# Nanobody design against a Vagococcus DUF2187 domain-containing protein

Target sequence: MEADKIEVGQTYTCESPLLKKSFKGTVEKIYDLSVLVDVHEFEDTDAKKVDDLNGRLVVPFYSVNPS

Starting nanobody, numbered sequentially: QVQLQESGGGLVQPGGSLRLSCAASGSVTRILSAGWYRQAPGKQREQVATIGSFGTPSYADSVKGRFTISRDNAKNTVYLQMNSLKPEDTAVYYCNALVRLLSGRYENSWGQGTQVTVSS

Predicted complex (target, then binder):
Amino acid sequence: MEADKIEVGQTYTCESPLLKKSFKGTVEKIYDLSVLVDVHEFEDTDAKKVDDLNGRLVVPFYSVNPS
Amino acid sequence: QVQLQESGGGLVQPGGSLRLSCAASGSVTRILSAGWYRQAPGKQREQVATIGSFGTPSYADSVKGRFTISRDNAKNTVYLQMNSLKPEDTAVYYCNALVRLLSGRYENSWGQGTQVTVSS
Repeated sequence: MEADKIEVGQTYTCESPLLKKSFKGTVEKIYDLSVLVDVHEFEDTDAKKVDDLNGRLVVPFYSVNPS
Repeated sequence: QVQLQESGGGLVQPGGSLRLSCAASGSVTRILSAGWYRQAPGKQREQVATIGSFGTPSYADSVKGRFTISRDNAKNTVYLQMNSLKPEDTAVYYCNALVRLLSGRYENSWGQGTQVTVSS
């Protein structure tokens, strides 16, 4: 997704090599090439990793998709 | 096991307010994520609001500015403050949460629902 179309407080479908499946993340902060997201909806098989990360991770813009 | 109990529903006039609660009980040690969903007669269930483990809220467009989701981790409880209620908010409201259990396992659970009716 292009950087200028990503908005703080919006929820997007995200992907990360840290998680097995795609998930819904709400954008907390925008960096130069990535976003910090709060993980809202995720597959149960990723629950331990999400818990270990305290529900936040960094996602590059190209791994952010419209909901 | 895990039980989610919704409360706080009822009958209210347009423009009124209600606060819904969703208490997680049983062997729950943490709520990782939670949300409120609603279903009106003859309609599909829709997402109203969600909140992650860090606490950033997300809202459906139809409720932005009127509803506030929050959580109290010490009480394993999620809230939905509903202000400026409209007749179209009439629905059964359900809580959903993904929780960590004392065993270290994770579980997704739904409450049984609480009725909200907005009518003169």

All structures and binding changes here are computational predictions, not experimental observations.

## Trial 1: S33Q, I51L and G52L

The S33Q/I51L/G52L variant, set against the starting design, is predicted to be a far weaker binder. Originally, S33 in CDR1 hydrogen-bonds to the backbone of target H40, while I51 and G52 in CDR2 only graze that strand. The variant has no reliably modelled pose. Larger side chains at 33 and 52 may crowd the strand, but no change is isolated.

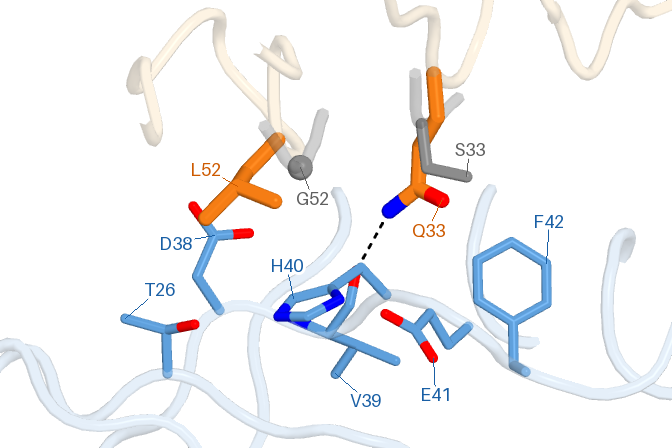
G52L and S33Q near target D38, V39 and H40, with old side chains gray, new ones orange and target residues blue. In every panel, a dashed line is a polar contact in that particular model; only those that persist from model to model count as bonds in the text.

## Trial 2: L98N

Against the target, L98N makes for a far better predicted binder and becomes the running best. In CDR3, leucine lies against target F42 and D44; asparagine keeps only F42. Elsewhere, binder S53 and K64 gain hydrogen bonds to target D38 and Q10. Removing a greasy group from beside a carboxylate plausibly helps.

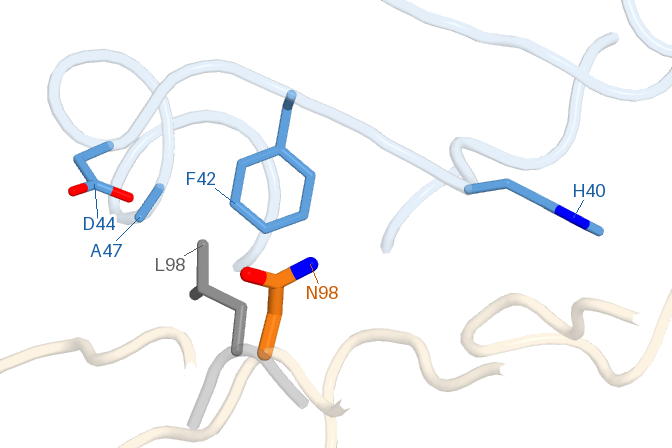
L98N with target F42 and D44.

## Trial 3: L32I, T56S and L102S

With L32I, T56S and L102S, predicted binding improves on the running best, and all three carry forward. In CDR1, I32 keeps leucine's contacts with target F42 and D51. In CDR2, S56 retains threonine's hydrogen bonds to target D38 and H40 and adds one to E28. Position 102 in CDR3 makes no lasting contact either way. The credit cannot be divided.

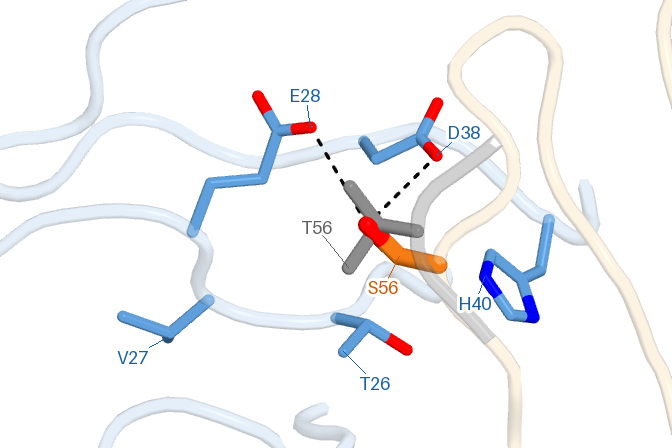
T56S with target T26, E28, D38 and H40.

## Trial 4: F54A, S56T and N98R

The F54A/S56T/N98R variant is predicted to bind about as well as the running best, which stays. A54 preserves the backbone bond to target D38, T56 loses the bond to target E28, and R98 adds contact with target E41 and a bond to the F42 backbone. Gains and losses may cancel, or each may matter little.

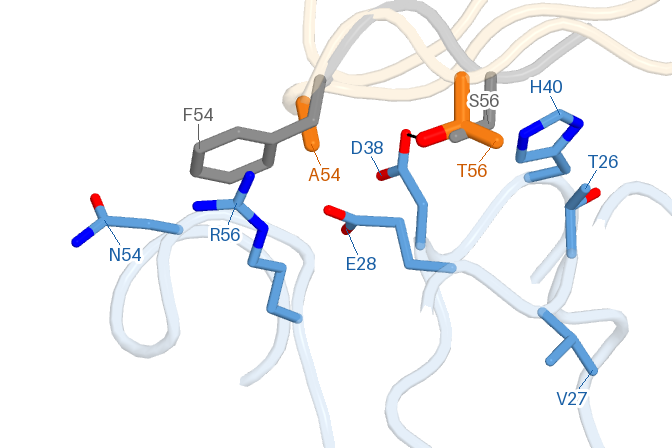
S56T and F54A with target E28, D38 and R56.

## Trial 5: I51H

I51H makes for a worse predicted binder and is dropped. Either side chain only brushes target H40, but binder S53 and F54 lose their backbone bonds to target D38. Position 51 usually faces into the nanobody fold, so a polar ring may displace CDR2.

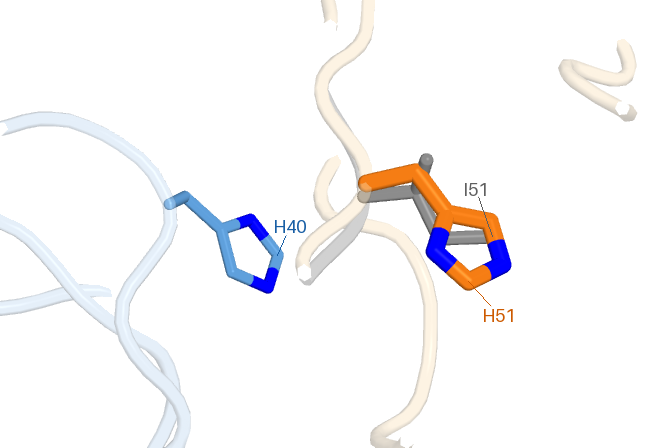
I51H with target H40.

## Trial 6: F54A

With F54A alone, predicted binding is essentially unchanged, and the running best stands. Phenylalanine rests against target N54 and R56, alanine against D38 and R56, and both bond to D38 through the backbone. The phenyl ring apparently adds little in this polar patch.

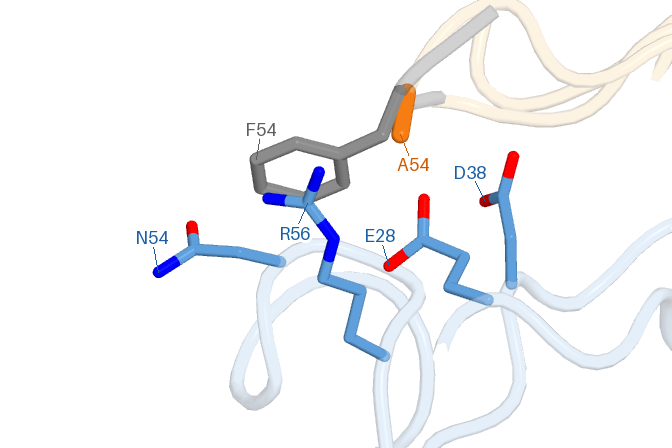
F54A with target D38, N54 and R56.

## Trial 7: I51L

The I51L variant is a roughly equivalent binder in the prediction and is not kept. Contact with target H40 stays marginal, while binder S53 gains bonds to the backbone of target V39. A similar aliphatic residue seems able to support the loop, which points suspicion for trial 1 toward S33Q or G52L.

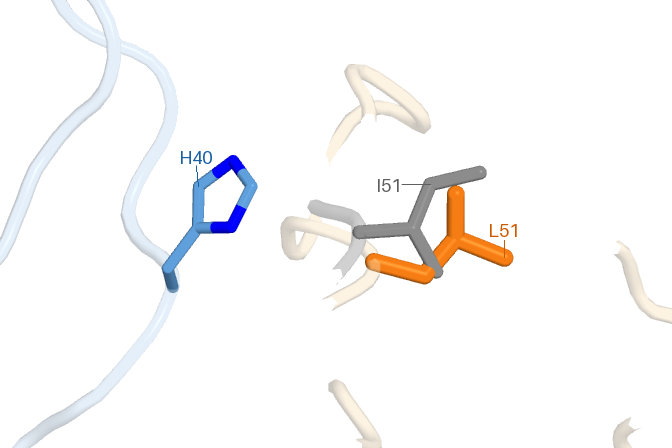
I51L with target H40.

## Trial 8: G55L, S56D and S58Y

Together, G55L, S56D and S58Y make for a far worse predicted binder and are discarded. L55 loses glycine's backbone bond to target D38. D56 puts negative charge beside target E28 and D38, where serine made hydrogen bonds. Y58 touches target T11 but no longer bonds to it. Repulsion and loop strain are both plausible, though untested separately.

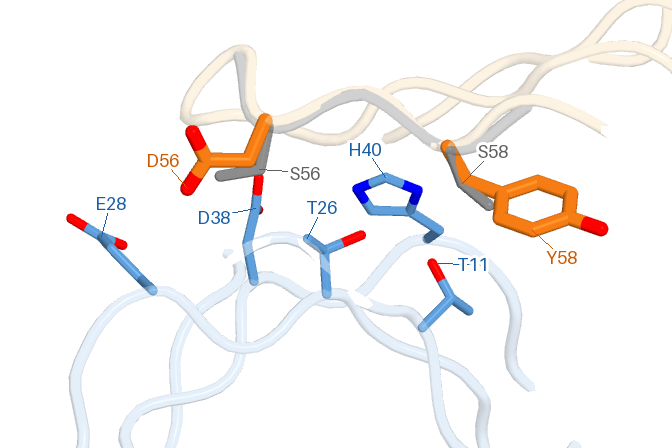
S56D and S58Y with target T11, E28 and D38.

## Trial 9: N108D

With N108D, predicted binding deteriorates, and the change is dropped. The CDR3 asparagine hardly reaches target D44, but aspartate brings a like charge close to it. With shape nearly constant, repulsion is the likely cause.

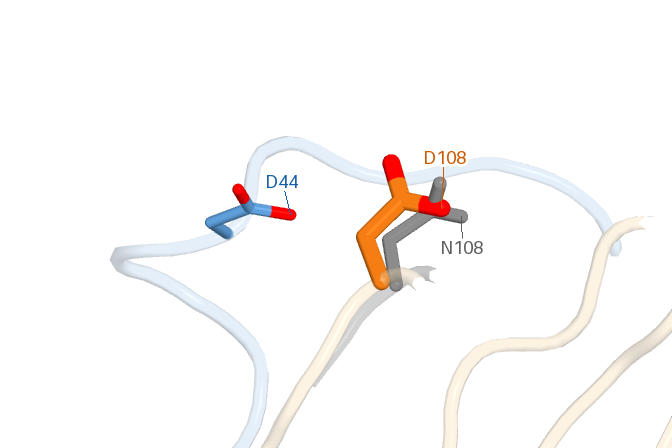
N108D with target D44.

## Trial 10: F54H

The F54H variant is predicted to be a stronger binder and becomes the running best. Histidine keeps the backbone bond to target D38 and adds hydrogen bonds to target R56 and the backbone of target N54. Its ring nitrogens offer polar partners that phenylalanine and alanine lack, which probably explains the gain.

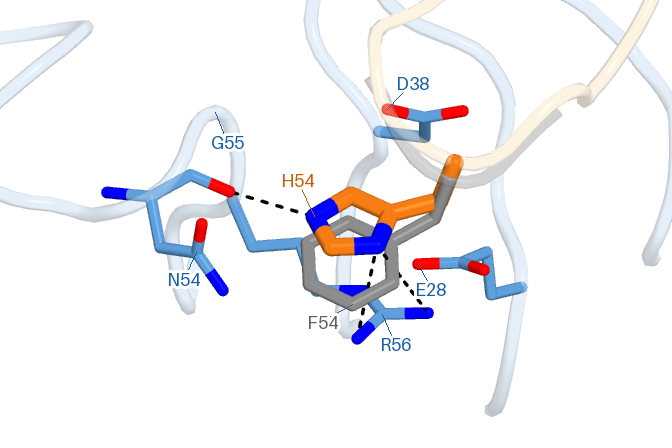
F54H with target D38, N54 and R56.

## Trial 11: S33N, H54F and P57T

S33N, H54F and P57T make for a far worse predicted binder and are not kept. N33 still bonds to the backbone of target H40 but leans toward F42. F54 forfeits histidine's side-chain bonds. T57 remains peripheral, though neighbouring S58 loses its bond to target T11. Reversing trial 10 likely explains part of the drop; losing proline's rigidity may add to it.

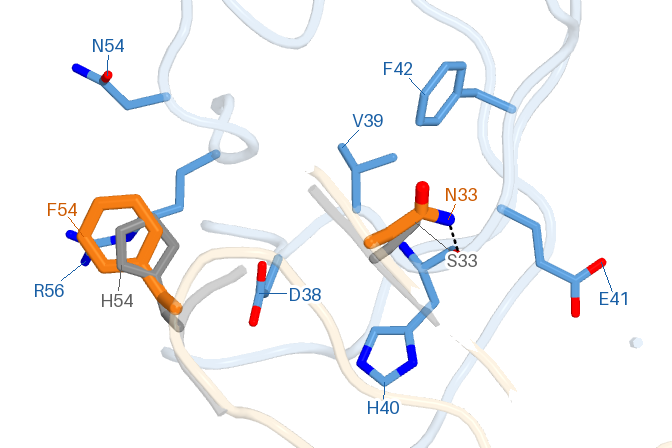
H54F and S33N with target H40, F42, N54 and R56.

## Trial 12: Y106F

With Y106F, predicted binding holds about level, and tyrosine stays. The CDR3 ring still lies against A47, K48 and D51 on the target's helix, while the hydroxyl's bond to D51 disappears. That bond appears dispensable.

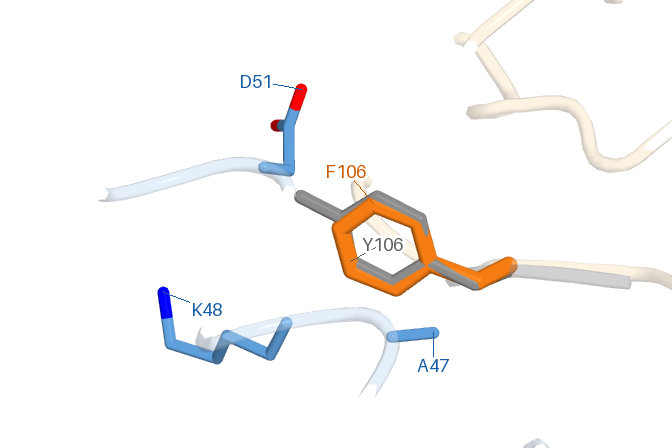
Y106F with target A47, K48 and D51.

## Trial 13: S53L, H54N and N108Y

The S53L/H54N/N108Y variant is predicted to be weaker than the running best and is dropped. L53 trades a backbone bond to target D38 for contact with target N54 and G55. Binder N54 keeps histidine-like hydrogen bonds, and Y108 settles against target D44. Binder G52 and S56 lose bonds to target H40, so leucine may be shifting the loop, though no change is isolated.

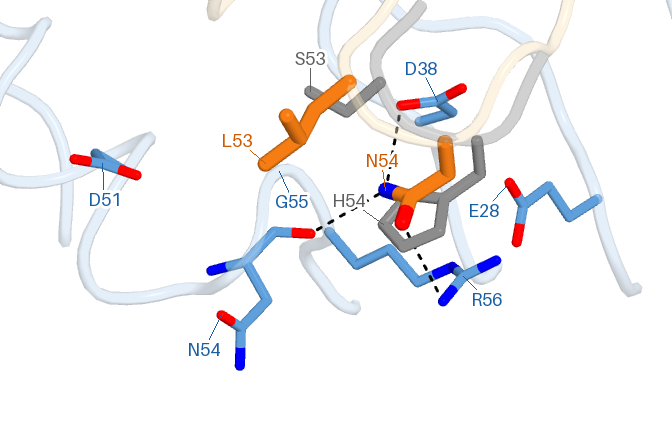
H54N and S53L with target D38, N54, G55 and R56.

## Trial 14: I51Y

I51Y makes for a far worse predicted binder and is discarded. Tyrosine, like isoleucine, scarcely meets target H40, yet binder H54 loses its packing against target D38 and its bond to R56. As with histidine at 51, a ring probably distorts CDR2 from within.

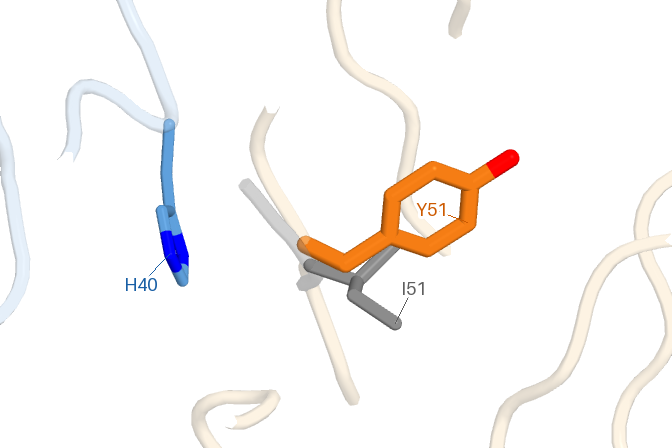
I51Y with target H40.

## Trial 15: R30I

With R30I, predicted binding stays about the same, and arginine is retained. The CDR1 salt bridge to target D51 vanishes, and isoleucine finds no lasting contact. The bridge may be redundant, since binder R100 also pairs with D51.

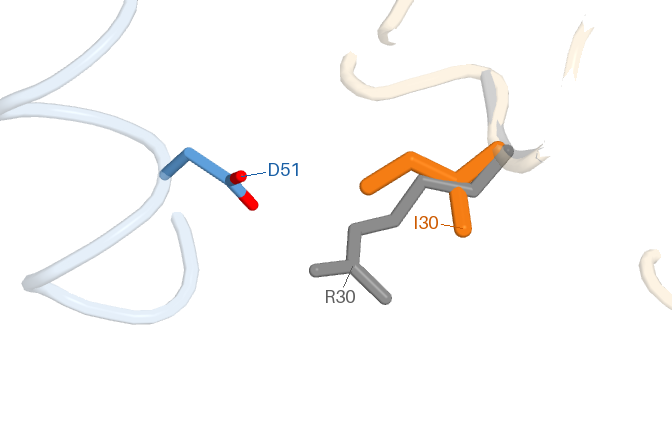
R30I with target D51.

## Trial 16: S53A

The S53A variant is predicted to be about equivalent to the running best, which stands. Alanine keeps the backbone bond to target D38, adds one to V39 and touches target G55. This position seems to work through its backbone, without needing a hydroxyl.

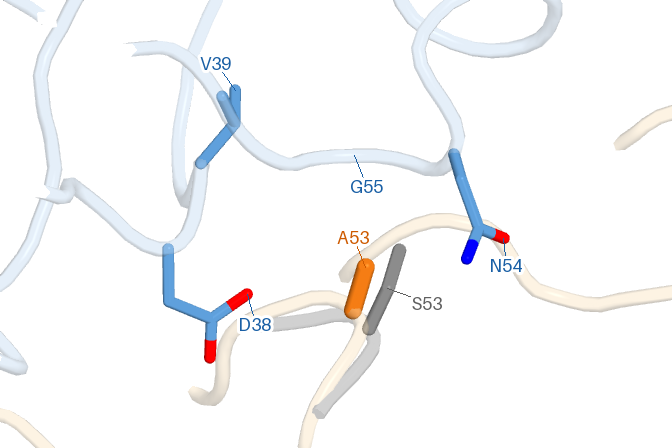
S53A with target D38, V39 and G55.

## Trial 17: H54F, S56T and Y106F

H54F, S56T and Y106F make for a far worse predicted binder and are not kept. F54 loses the hydrogen bonds to target N54 and R56, T56 loses the side-chain bond to target H40, and F106 loses the bond to target D51. Earlier trials make H54F the leading suspect, but losses that are tolerable elsewhere may compound here.

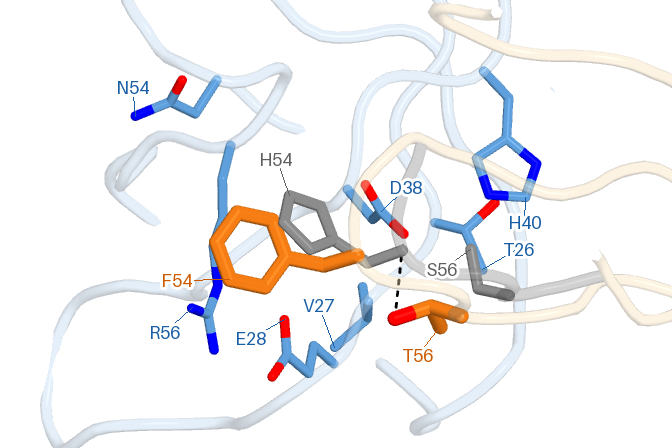
S56T and H54F with target D38, H40, N54 and R56.

## The overall best design

The best design comes from trial 10 and carries L32I, F54H, T56S, L98N and L102S. It is predicted to bind far better than the start, through a confidently modelled interface.

Final sequence: QVQLQESGGGLVQPGGSLRLSCAASGSVTRIISAGWYRQAPGKQREQVATIGSHGSPSYADSVKGRFTISRDNAKNTVYLQMNSLKPEDTAVYYCNANVRLSSGRYENSWGQGTQVTVSS

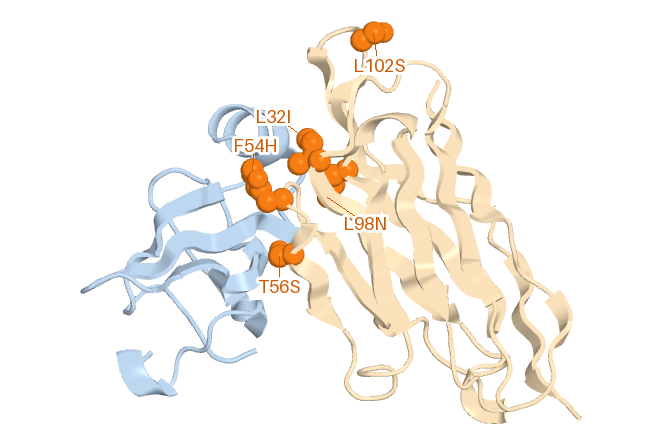
The final complex, with the target pale blue, the binder pale orange and side chains that differ from the start as orange spheres.

## What this target wants from a binder

The predictions favor a compact, polar CDR2 laid along target D38 to H40, held largely by backbone hydrogen bonds. Binder position 54 does best as histidine, reaching target N54 and R56. Position 53 accepts serine or alanine, and 51 wants isoleucine or leucine rather than a ring. The best design also keeps S33, G52, G55, S56, P57 and S58, although the evidence for these comes only from combined changes.

Around target F42 and D44, the predictions favor asparagine over leucine at binder 98. Binder I32, R100 and an aromatic ring at 106 meet the target's helix, where the R30 salt bridge and the Y106 hydroxyl each appear optional.

Avoid negative charge at binder 108, near target D44, and probably at 56, near E28 and D38. Be wary too of added bulk at 33, 52, 53 and 55, which appears only in variants predicted to bind worse.